# Fitting an antibody to a bacterial heavy metal transport/detoxification protein

The antibody in this study covered a mostly helical surface of its target, a bacterial heavy metal transport/detoxification protein. The surface offered hydrophobic leucines, several asparagines and a set of acidic side chains, with a glycine and a phenylalanine in an adjoining loop.

Target sequence: MKFKVKNVNCINCVNLIKNSLQDEYGPIDIDLENKILNVNLQEEQLENFKNEIQDLGFEIVERI

Starting antibody Fv, with heavy-chain and light-chain variable domains: VH: EVQLVQSGRGLVRPGGSLRLSCAASGFTFSSVHESWVRQGPGMGLEWVSTIMIHPNLTYYVDSVKGRFTISRDNSKDTLFLHMTSLRAEDTAVYYCAKLYIDFPRNTYSYSWGQGTLVTVSS VL: DIVMTQSPSTLSASVGDRVTITCRASQSISNKLAWYQQKPGKAPKLLMYKASNLQTGVPSRFSGSGSGTEFTLTISSLQTDDFATYYCQKWQYRTLTFGPGTKVEIK

Predicted complex (target, then binder):
């Protein structure tokens, strides 16, 4: 799944997301320039993933 | 290792103001968030406020919103809590805590200061 | 908001005992749980992070398990240095949510 994200403004933001969430959700790819996050989620994981992104201070704006 | 040194104790009357400080020393890698946690006499630990470094956002427990302000001096790696309109129930030991992550090694360090006693009493 | 609970609130034990402390979250927190030890007049000390990862310098008699809503801290053979209060904490970056604590006392 691909998402447009908000507040992901630097490499430390990318590193925080990866270090915090990859153990549970698998590899996370972040295009910092275009603010696009790619992760291989099952549909039942989507709500929890959004909540955990919000907990880190970031936001999923929309699914692409 | 990161060591955190806090400002000395404060005694204030209700309605008064106080600013706490917490300075980091020693080698550090990326700090990701910094928090104030308090403990009343004989009580458990209560989170008070957090400043996130990336993104730069602040959060407060409801009981202190509008009265307390968290901030930092990035050049000195020093965390502050500016407290106003203090109440008797704000009496506690205030701890600062900083989360450091070594991203290449995926290792975590959660450092705590020694605590600052704040007494709000008539 | 998430509520953390701990059981028991107080535990009496002897040196050498196996001690288990339980922490429950009101909703799933994945593996986002830390354990702290606190002695009177001292700052909390981190023991475990991400539920089961032992912090550097913490004795191997400490172990943690669980995910989702139920977590345990185990001391395999209690030592005199282990009489303290133990807190679980939701390891969340925006906020820190602590359990009420479990006091481990000498029997």
């Amino acid at each position: 799944m691909k998402f447009k994200v908000k507040n992901v403004n630097c490499i430390n933001c990318v590193n925080l997301i990866k270090n915090s969430l990859q153990d549970e959700y698998g590899p996370i790819d972040i295009d910092l320039e275009n603010k696009i996050l790619n992760v291989n989620l099952q549909e039942e994981q989507l709500e929890n993933f959004k909540n955990e992104i919000q907990d880190l201070g970031f936001e999923i704006v929309e699914r692409i | 290792e990161v060591q955190l040194v806090q400002s000395g104790r404060g005694l204030v009357r209700p309605g008064g103001s106080l600013r706490l400080s917490c300075a980091a020393s020693g080698f550090t890698f990326s700090s990701v968030h910094e928090s104030w946690v308090r403990q009343g006499p004989g009580m458990g630990l209560e989170w008070v406020s957090t400043i996130m470094i990336h993104p730069n956002l602040t959060y407060y427990v409801d009981s202190v919103k509008g009265r307390f302000t968290i901030s930092r001096d990035n050049s000195k790696d020093t965390l502050f809590l500016h407290m106003t309109s203090l109440r008797a129930e704000d009496t506690a030991v205030y701890y600062c805590a900083k989360l450091y992550i070594d991203f290449p090694r995926n290792t975590y360090s959660y450092s705590w200061g020694q605590g600052t006693l704040v007494t709000v009493s008539s | 908001d998430i509520v953390m609970t701990q059981s028991p609130s107080t535990l009496s034990a002897s040196v050498g005992d196996r001690v288990t402390i339980t922490c429950r979250a009101s909703q799933s927190i994945s593996n986002k749980l830390a354990w702290y030890q606190q002695k009177p007049g001292k700052a909390p000390k981190l023991l475990m992070y991400k539920a089961s990862n032992l912090q550097t310098g913490v004795p191997s008699r400490f172990s943690g398990s669980g995910s989702g809503t139920e977590f345990t801290l185990t001391i395999s053979s209690l030592q005199t240095d282990d009489f303290a209060t133990y807190y679980c904490q939701k390891w969340q970056y925006r906020t820190l949510t602590f359990g009420p604590g479990t006091k481990v006392e000498i029997k």

Numbering is sequential along each chain and follows no antibody scheme. At the start, the heavy-chain loops lay over the target around N12, L16, N19 and L56 to F58. The light-chain loops also reached L16 and L56, and met the target's acidic D23, E24, E52 and D55.

All structures and changes in binding described here were computed, not measured. A script chose the substitutions and applied them to the best design so far, called the template.

## Trial 1. Heavy-chain S30R + N106D

Heavy-chain S30, in CDR-H1, grazed target N12, while heavy-chain N106, in CDR-H3, hydrogen-bonded to target N19. The pair was strongly disfavored by the calculation, and no reliable binding geometry emerged. An aspartate side chain cannot donate a hydrogen bond as asparagine can, which may have mattered at N19, though the bulky new arginine could also have been responsible.

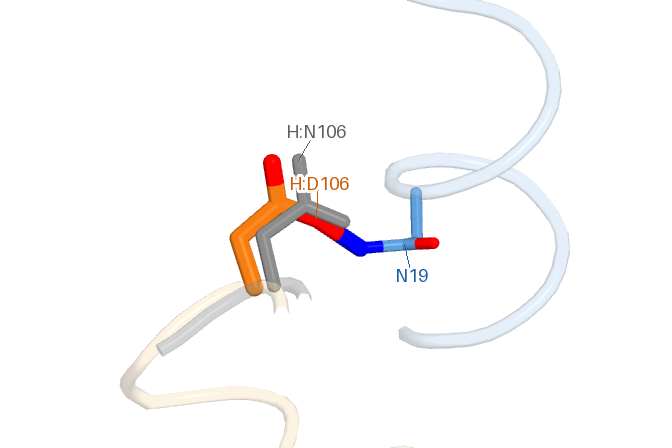
Heavy-chain N106D beside target N19, with the old side chain gray, the new one orange and the target blue. Each close-up shows one of several predicted models, with close polar atoms joined by dashes; the text follows the consensus of the predictions, so the two can differ.

## Trial 2. Heavy-chain F103N + light-chain Q92H

Heavy-chain F103, in CDR-H3, rested against target N15, L16 and N19. Light-chain Q92, in CDR-L3, lay against target D55 and hydrogen-bonded to it. Predicted binding was far weaker, and the antibody's position became uncertain. Trading a broad ring for a small amide probably uncovered part of the helix, but that effect could not be separated from the histidine's.

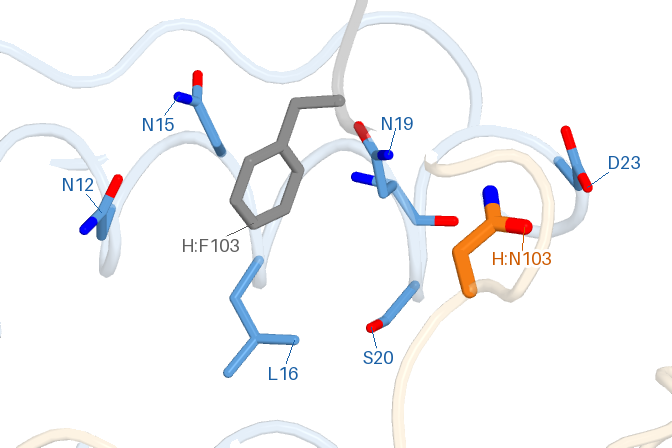
Heavy-chain F103N, overlaid on the template's pose, near target N15, L16 and N19.

## Trial 3. Heavy-chain S30D + H54Y

Heavy-chain S30 only brushed target N12. Heavy-chain H54, in CDR-H2, sat against target C10 and N12 and hydrogen-bonded to the latter. Predicted binding was essentially unchanged, so the starting design remained the template. Tyrosine reproduced the histidine's contacts, as another polar aromatic residue plausibly could, and the aspartate stayed peripheral. Both substitutions may have been neutral here, or their effects may have cancelled.

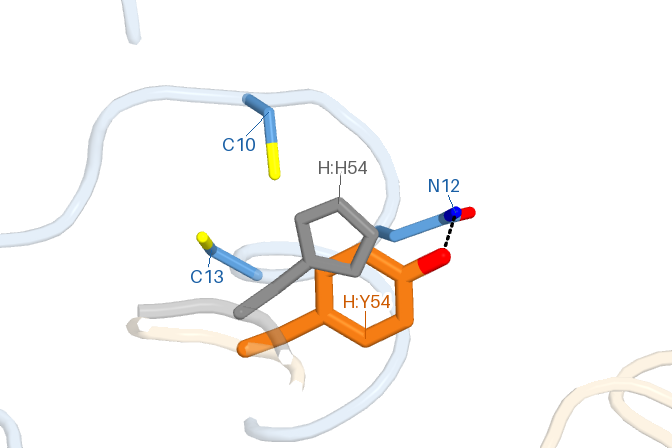
Heavy-chain H54Y with target C10, N12 and C13.

## Trial 4. Heavy-chain P55E + F103L

Heavy-chain P55, in CDR-H2, nestled against the target's loop residues N7, G57 and F58, while heavy-chain F103 covered target N15, L16 and N19. This variant was predicted to bind much more weakly, and its contacts could not be read with confidence. A charge may have been costly beside the target's F58 ring, and leucine, although hydrophobic, lacks the flat face of phenylalanine.

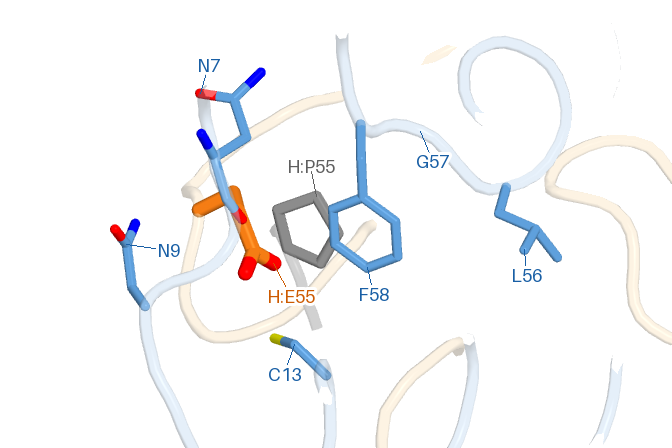
Heavy-chain P55E near target N7, G57 and F58.

## Trial 5. Heavy-chain V32L + F103G

Heavy-chain V32, in CDR-H1, touched target L16, a residue that heavy-chain F103 also covered. The calculation heavily disfavored the pair and yielded no dependable complex. Glycine removes the side chain and loosens the backbone, making it the likelier cause, although the larger leucine might have crowded L16.

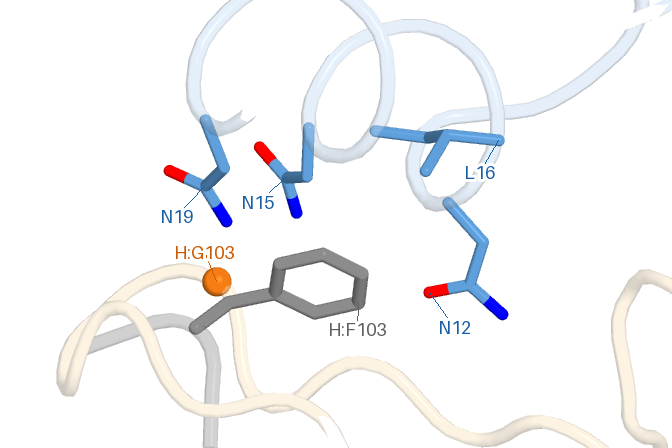
Heavy-chain F103G with target N12, N15, L16 and N19.

## Trial 6. Heavy-chain N106Q + light-chain Y93N

Heavy-chain N106 hydrogen-bonded to target N19. Light-chain Y93, in CDR-L3, leaned on target L16 and L56 and hydrogen-bonded to S20. Predicted binding was much weaker, with no clear placement of the antibody. Asparagine was probably too short and polar to bridge those leucines, and glutamine's extra carbon may have misaligned the bond to N19.

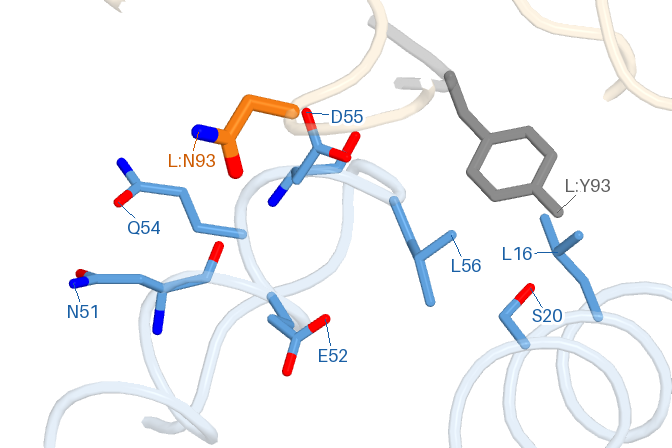
Light-chain Y93N, overlaid on the template's pose, near target L16, S20 and L56.

## Trial 7. Heavy-chain P55V + Y108R

Heavy-chain P55 contacted target N7, G57 and F58, whereas heavy-chain Y108, in CDR-H3, only skimmed target N19 and S20. The pair was favored by the calculation, and both substitutions entered the template.

Valine kept contact with G57 and F58 but not N7, and arginine remained at the fringe of N19 and S20. Light-chain Q92 lost its hydrogen bond to target D55. A compact nonpolar side chain plausibly suited the target's loop, but these contacts neither explained the gain nor showed which substitution supplied it.

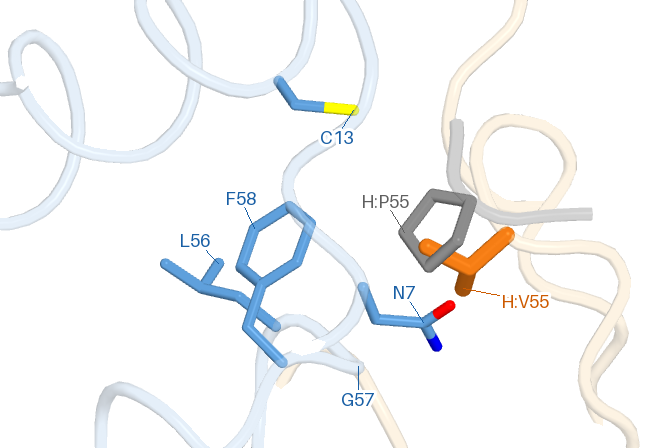
Heavy-chain P55V near target N7, G57 and F58.

## Trial 8. Heavy-chain V55F + light-chain S30T

The new heavy-chain V55 lay against target G57 and F58, and light-chain S30, in CDR-L1, now only grazed target E24. The variant was predicted to bind far more weakly and had no trustworthy pose. Phenylalanine may have been too large for a space that accepted proline and valine, though a cost from the threonine could not be excluded.

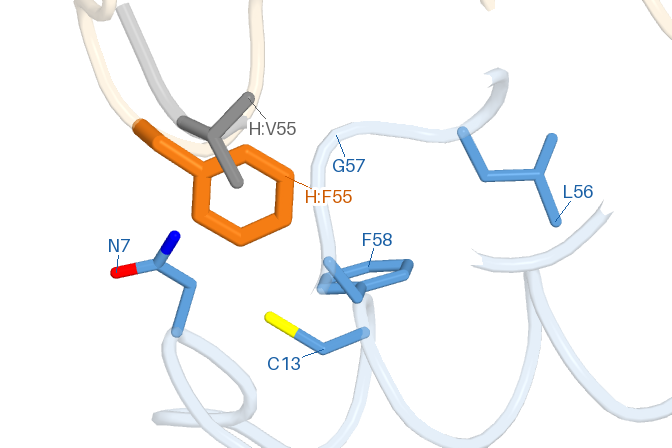
Heavy-chain V55F beside target L56, G57 and F58.

## Trial 9. Heavy-chain S30A + light-chain R94S

Heavy-chain S30 still brushed target N12. Light-chain R94, in CDR-L3, held target D55 through packing, a salt bridge and a backbone hydrogen bond. The calculation showed no clear preference, and the template was kept.

Serine preserved the backbone bond and replaced the salt bridge with a hydrogen bond to D55. Alanine made no lasting contact, and heavy-chain L57 lost touch with target G57. A polar partner for D55 may therefore have sufficed, even without a positive charge.

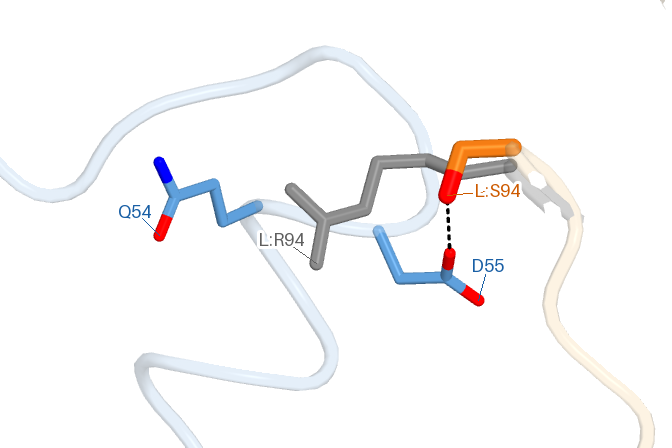
Light-chain R94S with target Q54 and D55.

## Trial 10. Heavy-chain L57I + light-chain Y93L

Heavy-chain L57, in CDR-H2, rested on target G57. Light-chain Y93 lay against target L16, D55 and L56, with a hydrogen bond to S20 and a backbone bond to D55. Predicted binding was weaker.

Isoleucine still reached G57, but the new leucine retained only the backbone bond, and neighboring light-chain Q92 and R94 lost their packing against D55. Heavy-chain I101 and light-chain K50 gained contacts with target N19, evidently without compensating. Losing tyrosine's ring and hydroxyl was the likelier cause.

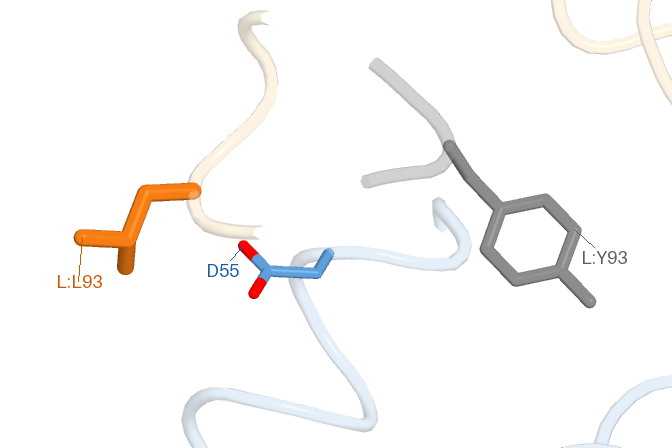
Light-chain Y93L beside target D55, with the template overlaid on the variant's pose.

## Trial 11. Heavy-chain M52H

Heavy-chain M52, in CDR-H2, pressed against target L56 and G57. On its own, this substitution was strongly disfavored by the calculation, leaving no credible binding geometry. Flexible, nonpolar methionine probably molded to this patch in a way that a rigid, polar ring could not.

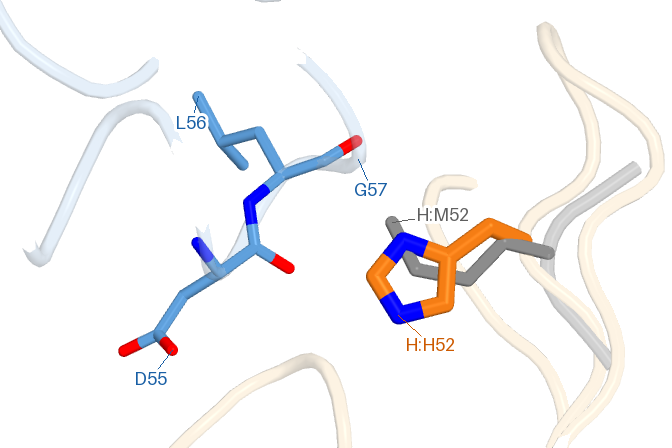
Heavy-chain M52H with target D55, L56 and G57.

## Trial 12. Heavy-chain F103K + light-chain S30T

In this template, heavy-chain F103 covered target N12, N15 and L16, and light-chain S30 skimmed target E24. Predicted binding was far weaker, and the new contacts were uncertain. Lysine would have brought a charge near L16 without replacing the ring's surface. The threonine had also appeared in trial 8, however, and remained a possible contributor.

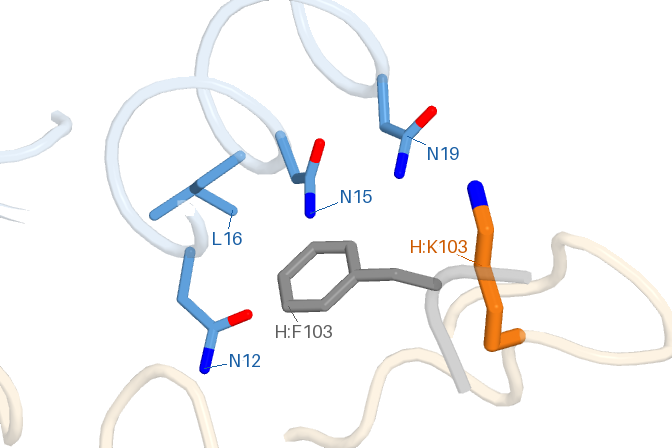
Heavy-chain F103K, overlaid on the template's pose, with target N12, N15, L16 and N19.

## Trial 13. Heavy-chain L57V + light-chain R94V

Heavy-chain L57 touched target G57, while light-chain R94 formed its salt bridge and backbone bond with target D55. The antibody was predicted to bind much more weakly and could not be placed reliably. Unlike serine in trial 9, valine offered D55 no polar side chain, a plausible cost. The other valine may also have fallen short of G57.

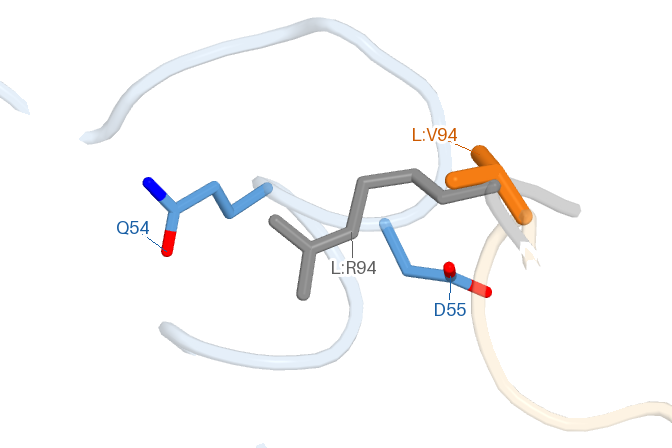
Light-chain R94V, overlaid on the template's pose, with target Q54 and D55.

## Trial 14. Heavy-chain L57E + R108A

Heavy-chain L57 lay on target G57, and heavy-chain R108 hovered near target N19 and S20. The calculation disfavored this pair by a wide margin and gave no convincing pose. Both substitutions made the antibody more negative, which may have suited the acidic target surface poorly. Loss of leucine's nonpolar contact was another possibility.

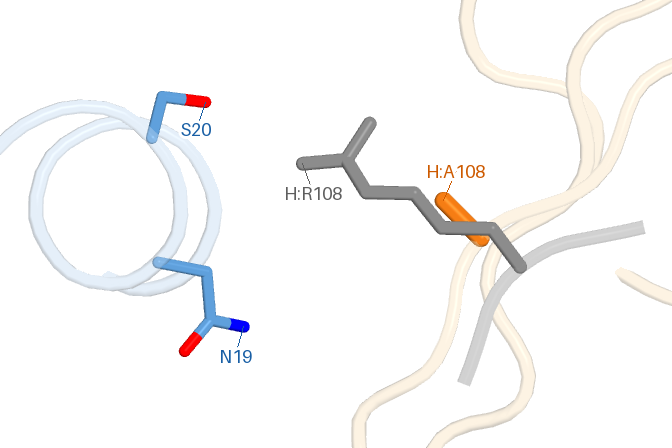
Heavy-chain R108A with target N19 and S20.

## Trial 15. Heavy-chain F103V + light-chain R94L

Heavy-chain F103 spanned target N12, N15 and L16, and light-chain R94 paired with target D55. Predicted binding was much weaker, with the interface left undefined. Valine probably covered too little of the helix, and leucine's side chain could not hydrogen-bond to D55. Either could have accounted for the loss.

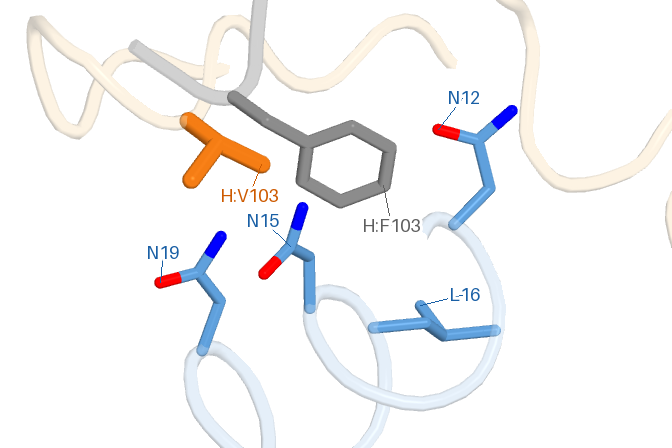
Heavy-chain F103V with target N12, N15, L16 and N19.

## Trial 16. Heavy-chain H54Y

Heavy-chain H54 had different neighbors in this template than at the start, touching target L16 and F58 and hydrogen-bonding to the backbone of L56. With tyrosine there, the antibody was predicted to bind far more tightly, and it became the template.

The larger ring settled against target N12, C13 and L16, probably covering that helix more fully. Yet the same substitution had brought no gain in trial 3. Heavy-chain S30D may have masked a benefit then, or tyrosine may have needed the setting created by heavy-chain P55V + Y108R.

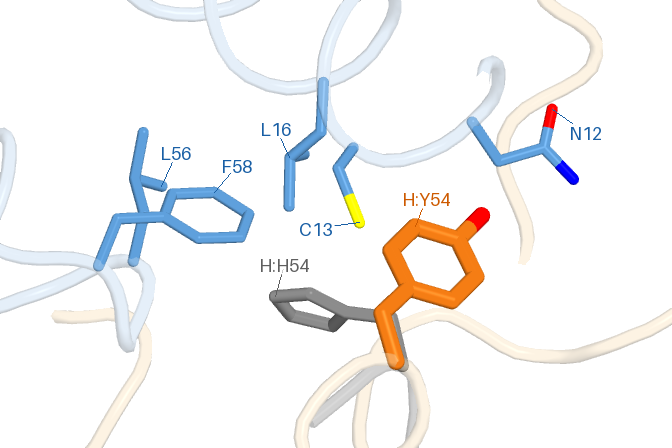
Heavy-chain H54Y with target N12, C13, L16, L56 and F58.

## Trial 17. Heavy-chain Y59L + light-chain Q92K

Heavy-chain Y59, in CDR-H2, had no persistent target contact, while light-chain Q92 lay against target D55. Predicted binding was stronger, and both substitutions were carried forward.

Leucine likewise made no stable contact, and lysine only brushed target N48, N51 and D55. Light-chain K50 and W91 gained hydrogen bonds to the backbones of target N19 and D55, respectively. Light-chain Y93 gave up target L16 and S20 and met N51. The added positive charge or this rearrangement may have helped, but neither substitution was tested alone.

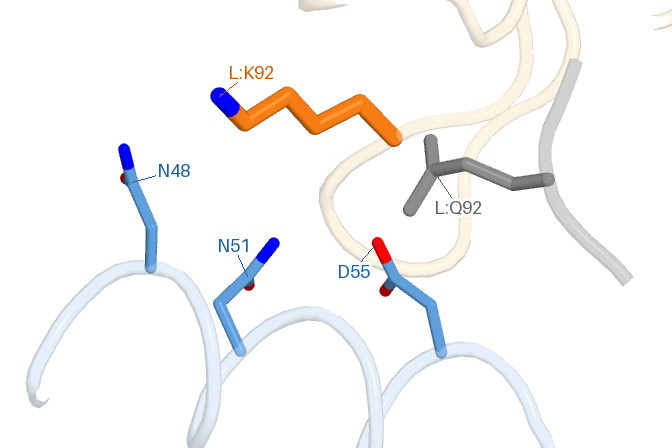
Light-chain Q92K near target N48, N51 and D55, with the preceding template overlaid on the variant's pose.

## The resulting design

The best design combined heavy-chain H54Y + P55V + Y59L + Y108R with light-chain Q92K. It was predicted to bind far more tightly than the starting antibody, through a confidently modelled interface.

Final sequence: VH: EVQLVQSGRGLVRPGGSLRLSCAASGFTFSSVHESWVRQGPGMGLEWVSTIMIYVNLTLYVDSVKGRFTISRDNSKDTLFLHMTSLRAEDTAVYYCAKLYIDFPRNTRSYSWGQGTLVTVSS VL: DIVMTQSPSTLSASVGDRVTITCRASQSISNKLAWYQQKPGKAPKLLMYKASNLQTGVPSRFSGSGSGTEFTLTISSLQTDDFATYYCQKWKYRTLTFGPGTKVEIK

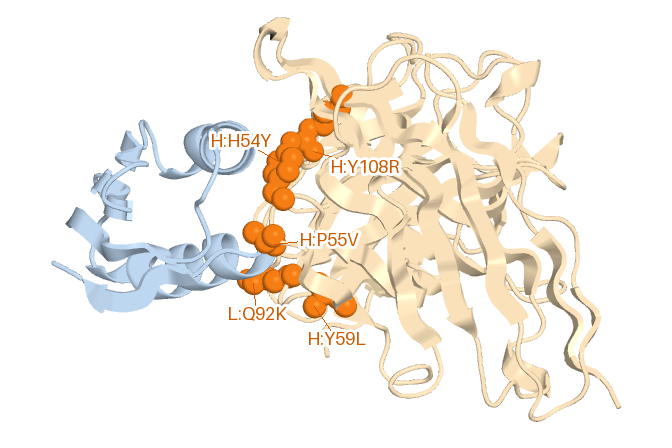
The whole final complex, with the target pale blue, the antibody pale orange and side chains that differ from the start as orange spheres.

## What this target wants from a binder

The predictions favored aromatic cover over the target helix from N12 to N19. Heavy-chain Y54 gave the only gain traced to a single substitution, although that gain depended on context. Every variant lacking heavy-chain F103 was strongly disfavored, though each carried a second substitution. Against target L56 to F58, the calculation preferred nonpolar side chains of fitting size, with methionine at heavy-chain 52 and a compact residue such as valine at heavy-chain 55.

Around this core, the favored design supplied hydrogen bonds and positive charge. Heavy-chain N106 and R108 bonded to target N19, light-chain K32 paired with target E24 and E52, and light-chain K50 paired with target D23, although neither lysine was varied. Near target D55, the predictions supported tyrosine at light-chain 93 and a polar residue, arginine or serine, at light-chain 94.

The clearest thing to avoid was histidine at heavy-chain 52. More tentatively, the paired predictions argued against acidic residues at heavy-chain 55, 57 or 106, a bulky ring at heavy-chain 55, aliphatic residues at light-chain 94, and removal of the aromatic rings at heavy-chain 103 and light-chain 93.